# Nanobody mutations against a YkgJ family protein

The target is the YkgJ family cysteine cluster protein of *Archaeoglobus fulgidus*.

Target sequence: MSVNCFDGSSFCGKCCYETEMPLTEEDIARIEALGYSRSDFTVKDGEIVRLRNVNGKCFFLDSENRCRIYQHRPEGCRIYPAVFDGRDVIADRFCPKWREVNVENVRKSLLKLIERIYGKEFFEKQS

Starting nanobody, numbered sequentially: DVQLVESGGGLVQPGGSLRLSCAASESIIRMYKLAWYRQGPGEQRELVAVIYRSGKTEYADSVKGRFTISRDNAKNMVYLLMSNLRPEDTAVYYCNRNPFSPWGQGTQVTVSS

Backbone model:
Amino acid sequence: MSVNCFDGSSFCGKCCYETEMPLTEEDIARIEALGYSRSDFTVKDGEIVRLRNVNGKCFFLDSENRCRIYQHRPEGCRIYPAVFDGRDVIADRFCPKWREVNVENVRKSLLKLIERIYGKEFFEKQS
Amino acid sequence: DVQLVESGGGLVQPGGSLRLSCAASESIIRMYKLAWYRQGPGEQRELVAVIYRSGKTEYADSVKGRFTISRDNAKNMVYLLMSNLRPEDTAVYYCNRNPFSPWGQGTQVTVSS
């Protein structure tokens, strides 16, 4: 887990608005095991499956602005704000807690996730 | 797969203005939250501005009051209007829909006397 999105009872949720978080089949299976239907929380975007938004926010962001499945979030949600900028793993300053992430702790997990979603060709196209 | 292409960069004097463009390969730009990022020499990539599908905007403190992000759905374009440019604004500028998506080549902005 890169950062804790809670400050006491307050949840940030900034990256959950108009999310485009890609999902692995393992993410989907884990969330289905919680009792959710795939069609409720996913959307296809070409060959990529990602989190579905409802009224401009992630399906799982509840009416109190909290993630209903926080402890079971997709892998990308757990790694964010660590991201790959085409050359290096960095912290995305869009997240207010970007200073709290230790990118070295999640570097390998992030690169493996990107490869699982986009394939090895992703790294060749970014060079 | 929607590709985003940055353009409009160039050499400009301090205090000058420049407008960057972000074009989509398909006519669906209105369906995305879009952000401009920049990366200066020897620096990490940083957020500059965000435009939400609703039209709401957000800016990094370093550019507030000088930069304006906007969207033209009819032209399928997102723009970054940069005014009162400073040498510190020298960077490659990128637009992206989310940081897990592939990045484009960016467009170079150089602010130099």
């Amino acid at each position: 887990m890169s950062v804790n999105c809670f400050d006491g009872s307050s949840f940030c949720g900034k990256c959950c608005y108009e999310t485009e978080m890609p999902l692995t089949e393992e993410d989907i299976a884990r969330i289905e095991a919680l009792g959710y239907s795939r069609s409720d929380f996913t959307v296809k975007d070409g060959e990529i499956v990602r989190l579905r938004n409802v009224n401009g926010k992630c399906f799982f962001l509840d009416s109190e602005n909290r993630c209903r499945i926080y402890q079971h979030r997709p892998e990308g949600c757990r790694i964010y704000p660590a991201v790959f900028d085409g050359r290096d793993v960095i912290a995305d300053r869009f997240c207010p807690k970007w200073r709290e992430v230790n990118v070295e702790n999640v570097r390998k997990s992030l690169l493996k996730l990107i490869e699982r979603i986009y394939g090895k060709e992703f790294f060749e196209k970014q060079s | 797969d929607v590709q985003l292409v940055e353009s409009g960069g160039g050499l400009v004097q301090p205090g000058g203005s420049l407008r960057l463009s972000c074009a989509a390969s398909e006519s669906i730009i209105r369906m995305y939250k879009l952000a401009w990022y920049r990366q200066g020499p020897g620096e990490q990539r940083e957020l500059v501005a965000v435009i939400y599908r609703s039209g709401k905007t957000e800016y990094a403190d370093s550019v507030k009051g000088r930069f304006t992000i906007s969207r033209d759905n009819a032209k399928n374009m997102v723009y970054l209007l940069m005014s009162n440019l400073r040498p510190e604004d020298t960077a490659v500028y990128y637009c992206n829909r989310n940081p897990f998506s592939p990045w484009g080549q960016g467009t170079q902005v150089t602010v130099s006397s």

All structures and outcomes here are computed predictions, plausible but never checked by measurement.

## 1. R53S and F100R

Q: Binder R53 (CDR2) contacts target E18, while F100 (CDR3) nestles among target M21, P22, G76, Y80 and L110. Is the predicted effect of R53S with F100R on affinity positive, negative, or null?

A: Strongly negative. No reliable pose emerges. Burying arginine among largely nonpolar residues is probably costly, though R53S may contribute.

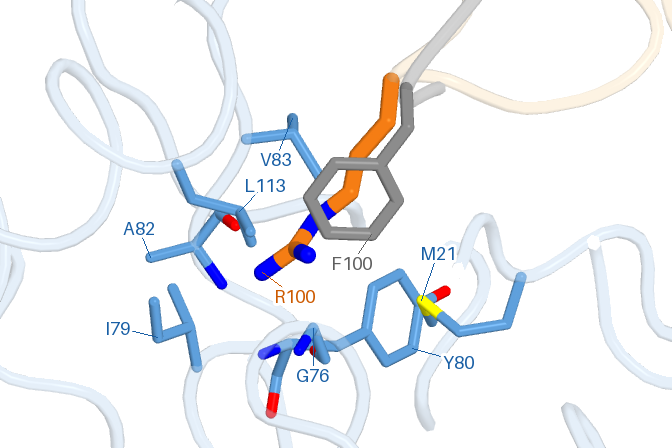
F100R overlaid on the starting pose near target M21, Y80 and V83, with the old side chain gray, the new one orange and target residues blue. These views use one predicted model apiece and draw its polar contacts as dashes; only those that persist from model to model count as bonds in the text.

## 2. Y52M and P102H

Q: Binder Y52 (CDR2) rests against target E18 and F94, and P102 (CDR3) against target Y118 and F122. What do Y52M and P102H do to the complex's predicted strength?

A: They strengthen it, making this variant the current lead. M52 trades target F94 for Y17, H102 keeps proline's partners, and binder R45 gains a salt bridge to target D85. Two hydrogen bonds disappear, and neither mutation can be credited alone.

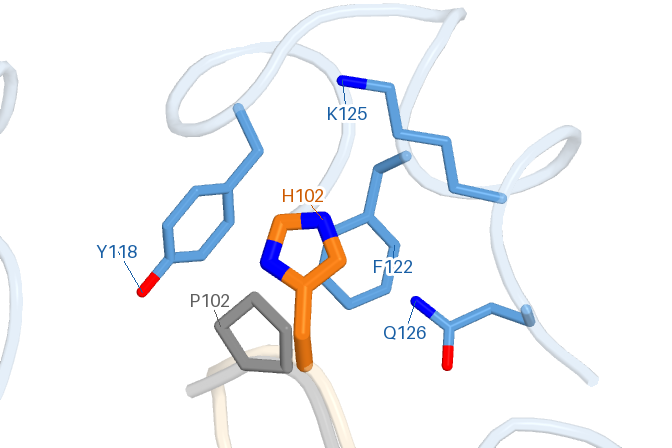
P102H beside target Y118 and F122.

## 3. R97V and S101Y

Q: In CDR3, R97 forms salt bridges with target E20 and D45, and S101 grazes target Y118 and F122. Is predicted binding preserved, improved, or reduced following R97V and S101Y?

A: Greatly reduced, with no dependable pose. Valine cannot pair with the acids, a likely cost, although tyrosine's share is unknown.

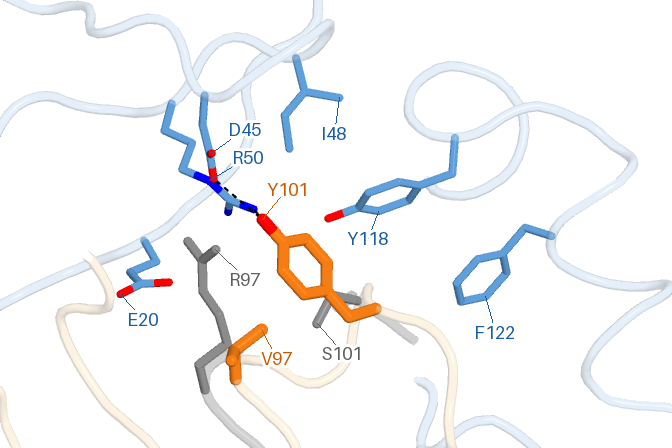
R97V and S101Y with target E20, D45, Y118 and F122.

## 4. Y32G

Q: Binder Y32 (CDR1) hydrogen-bonds to target D45. How does Y32G affect predicted affinity?

A: Positively, and it becomes the current lead. The G32 backbone bonds to target E20, while binder K33 gains a backbone bond to target E18 and contact with F94. Removing the ring may let the loop settle closer.

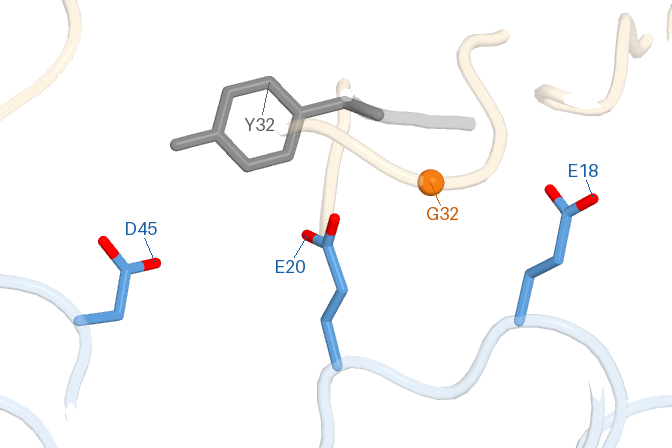
Y32G near target E18, E20 and D45.

## 5. M52Q

Q: Binder M52 lies against target Y17 and E18. What does M52Q do to the modelled strength of the complex?

A: Weakens it sharply. Q52 loses target Y17, and binder S54 loses its backbone bond to target E18. A polar amide probably suits the aromatic neighbor less than methionine does.

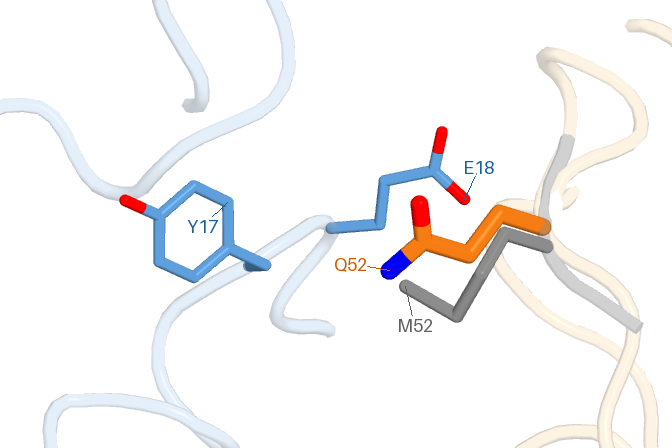
M52Q beside target Y17 and E18.

## 6. N98Y

Q: Binder N98 (CDR3) hydrogen-bonds to the backbone of target E20. Is predicted binding preserved, improved, or reduced following N98Y?

A: Much reduced. Y98 bonds to target D92 instead, the pose shifts, and binder G32 and K33 lose their backbone bonds. The ring seems too bulky for the earlier arrangement.

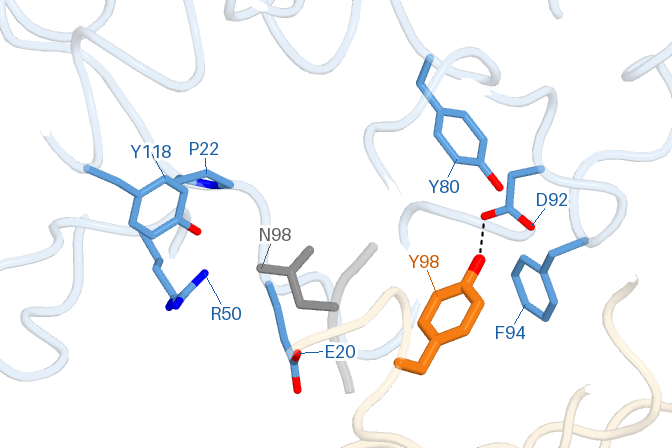
N98Y among target E20, D92 and F94.

## 7. F100I

Q: Binder F100 fills a pocket of target M21, P22, G76, Y80, V83 and L110. Is the predicted effect of F100I positive, negative, or null?

A: Strongly negative, leaving no credible pose. Hydrophobicity alone appears insufficient, and isoleucine's branch next to the backbone may fit poorly.

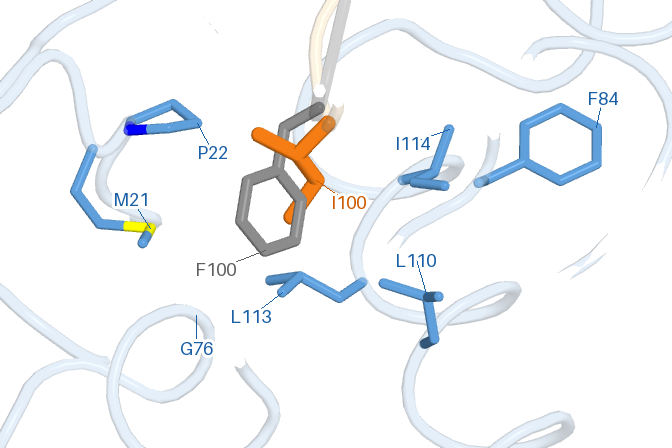
F100I near target M21, P22 and L110.

## 8. M52K and R97H

Q: Binder M52 touches target Y17 and E18, and R97 pairs with target E20 and D45. What do M52K and R97H do to the complex's predicted strength?

A: They weaken it severely, and placement becomes uncertain. Lysine charges a packing position, while histidine is shorter than arginine and mostly neutral. Either could be responsible.

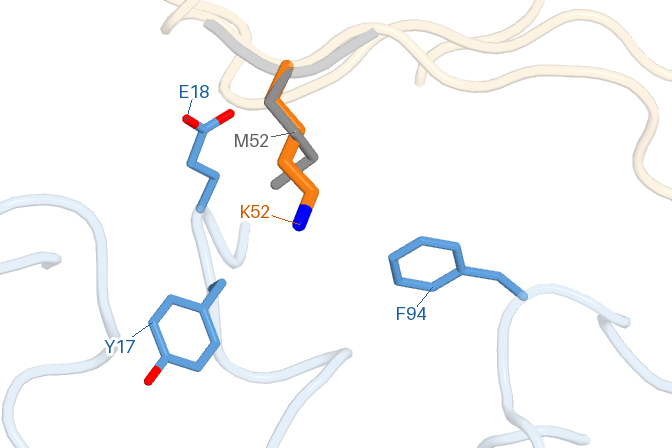
M52K overlaid on the lead's pose near target Y17, E18 and F94.

## 9. G32K

Q: Binder G32 bonds through its backbone to target E20. Is predicted binding preserved, improved, or reduced following G32K?

A: Greatly reduced, without a trustworthy pose. Despite the nearby acids, glycine's small size or flexibility seems to matter more than charge pairing.

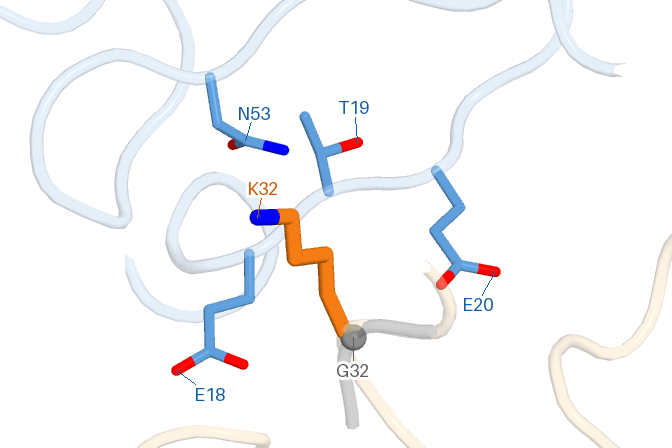
G32K near target E18, T19 and E20.

## 10. G32P and R97D

Q: Binder G32 and R97 both engage target E20, and R97 also reaches target D45. What effect do G32P and R97D have on predicted affinity?

A: A strongly negative one, with no reliable pose. Proline lacks a backbone NH, and aspartate likely repels both acids, but their costs cannot be separated.

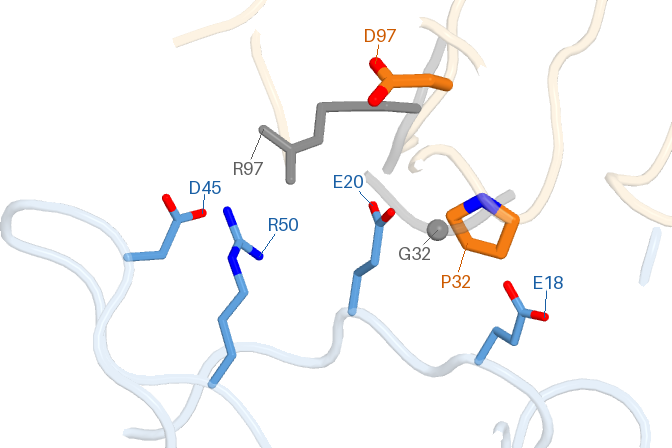
G32P and R97D with target E18, E20 and D45.

## 11. K33T

Q: Binder K33 (CDR1) leans on target F94 and makes a backbone bond to target E18. What does K33T do to the modelled strength of the complex?

A: Weakens it greatly, leaving the pose unresolved. Threonine probably lacks the reach of lysine's long aliphatic stem.

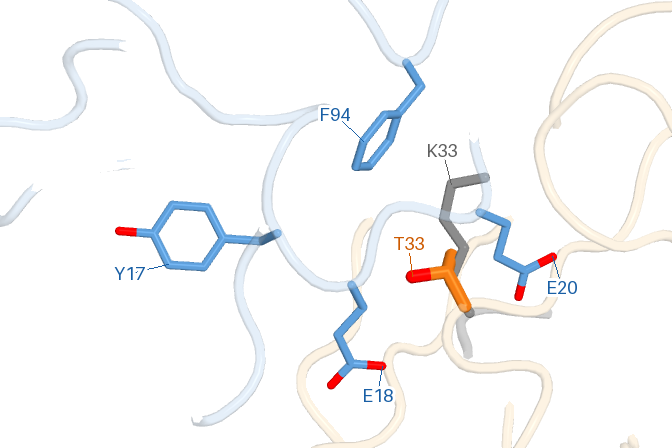
K33T near target E18 and F94.

## 12. F100L and S101F

Q: Binder F100 occupies the pocket around target M21, P22 and L110, while S101 only skims target Y118 and F122. Is predicted binding preserved, improved, or reduced following F100L and S101F?

A: Improved, and the current lead adopts both. L100 reaches target L113 and I114 and forms a backbone-to-backbone bond with F84. F101 packs against target F84, I114, Y118 and F122. Together they probably bury more nonpolar surface, outweighing the lost salt bridge between binder E46 and target R93.

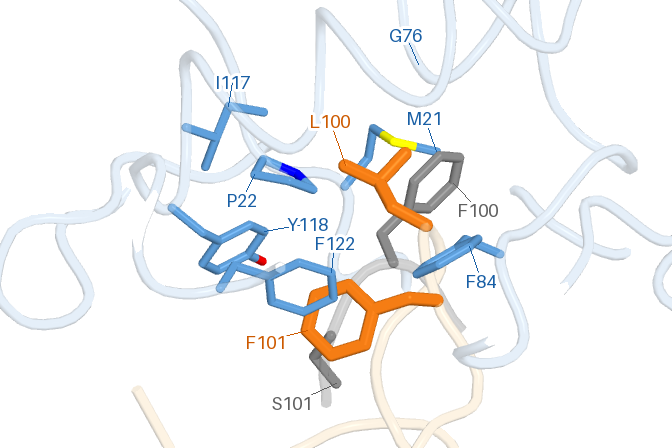
F100L and S101F among target M21, F84, Y118 and F122.

## 13. L100F and F101G

Q: Binder L100 and F101 cover the nonpolar patch around target M21, F84 and I114. Is the predicted effect of L100F with F101G positive, negative, or null?

A: Strongly negative. F100 regains its former pocket contacts but lacks the bond to target F84, and G101 scarcely touches anything. Lost aromatic packing is a likely contributor.

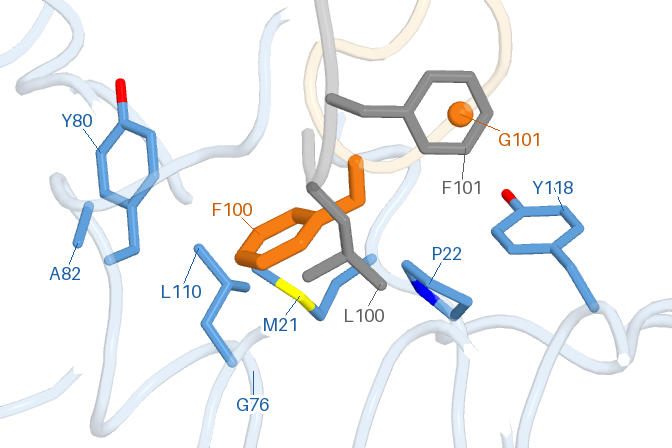
L100F and F101G with target M21, Y80 and Y118.

## 14. F101S

Q: Binder F101 contacts target F84, I114, Y118 and F122. What does F101S alone do to the complex's predicted strength?

A: Weakens it markedly. Serine merely brushes target Y118 and F122, and binder N98 loses its hydrogen bond to target Y118. This isolates F101 as important alongside L100, probably for covering that hydrophobic surface.

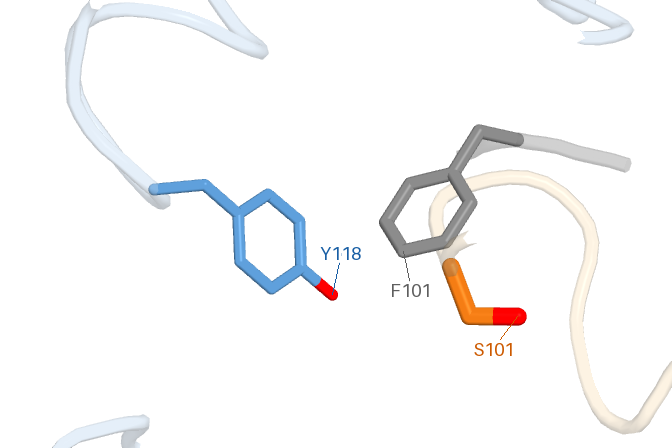
F101S near target Y118, with the old binder overlaid on the new pose.

## 15. K33Y and L100T

Q: Binder K33 touches target F94, and L100 sits among target M21, P22, L110, L113 and I114. Is predicted binding preserved, improved, or reduced following K33Y and L100T?

A: Greatly reduced, with no convincing pose. Polar, beta-branched threonine probably suits the pocket poorly, though tyrosine could also crowd CDR1.

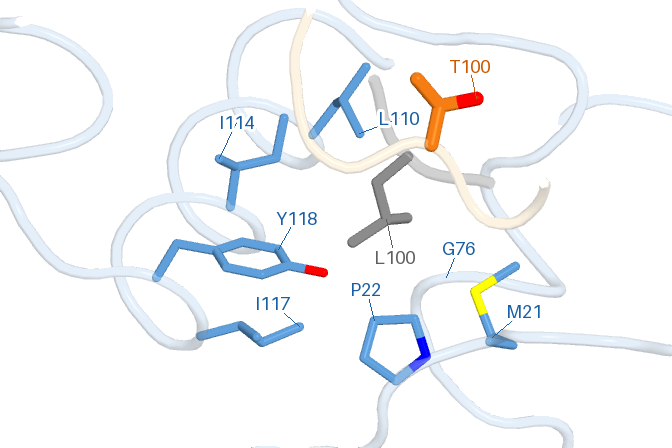
L100T overlaid on the lead's pose near target M21, L110 and I114.

## 16. M31L

Q: Binder M31 (CDR1) makes only glancing contact with target E20. How does M31L affect predicted affinity?

A: Negatively, though less severely than the other setbacks. L31 makes the same faint contact, so the interface offers no explanation.

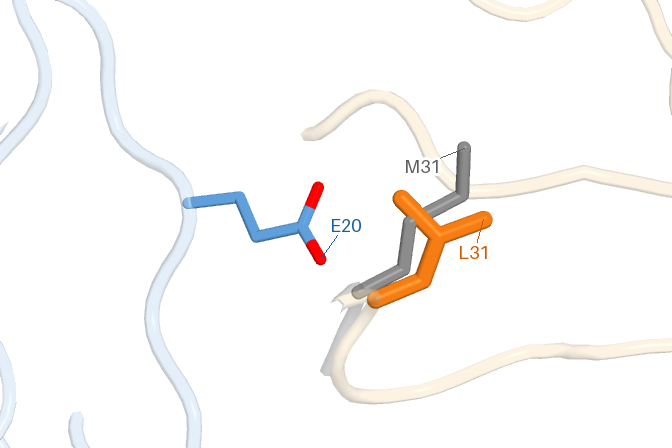
M31L beside target E20.

## 17. G32P and F101Y

Q: Binder G32 hydrogen-bonds to target E20, and F101 rests on target F84, I114, Y118 and F122. What do G32P and F101Y do to the complex's predicted strength?

A: They weaken it substantially. P32 touches target E18 and E20 but loses the hydrogen bond, and Y101 loses target I114. A stiffer loop or a poorly accommodated hydroxyl could be responsible.

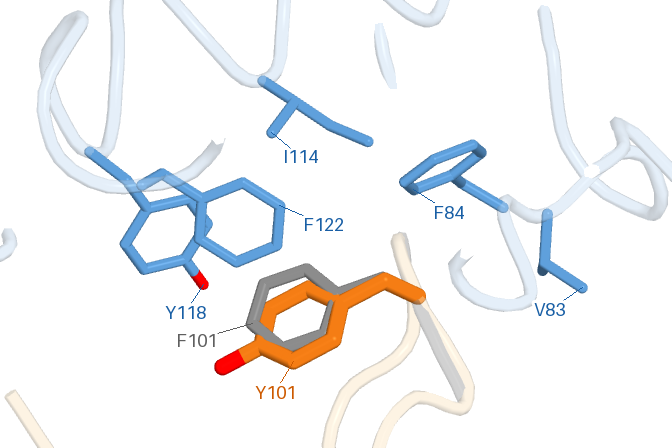
F101Y among target F84, I114, Y118 and F122.

## What this target wants

Variant 12 is the best overall, carrying Y32G, Y52M, F100L, S101F and P102H. It has a confidently modelled interface and is predicted to bind far better than the start.

Final sequence: DVQLVESGGGLVQPGGSLRLSCAASESIIRMGKLAWYRQGPGEQRELVAVIMRSGKTEYADSVKGRFTISRDNAKNMVYLLMSNLRPEDTAVYYCNRNPLFHWGQGTQVTVSS

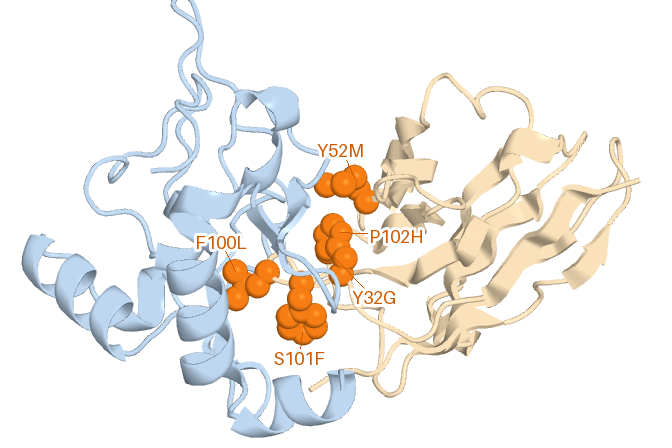
The final complex, with the target pale blue, the binder pale orange and the changed side chains as orange spheres.

The predictions favor a hydrophobic CDR3 anchor: leucine at 100 in the pocket around target M21, P22 and L110, paired with phenylalanine at 101 against target F84, I114, Y118 and F122. Binder L100 and H102 also bond to the backbone of target F84.

Along target Y17 to E20, they favor glycine at binder position 32 and methionine at 52. They also favor keeping binder K33 against target F94, a compact N98, and R97 bridging target E20 and D45, although R97 was never mutated alone.

The models argue against beta-branched or charged residues at 100, small ones at 101, polar ones at 52, lysine or proline at 32, a bulky ring at 98, and loss of positive charge at 97, with the caution that several of these appeared only in double mutants.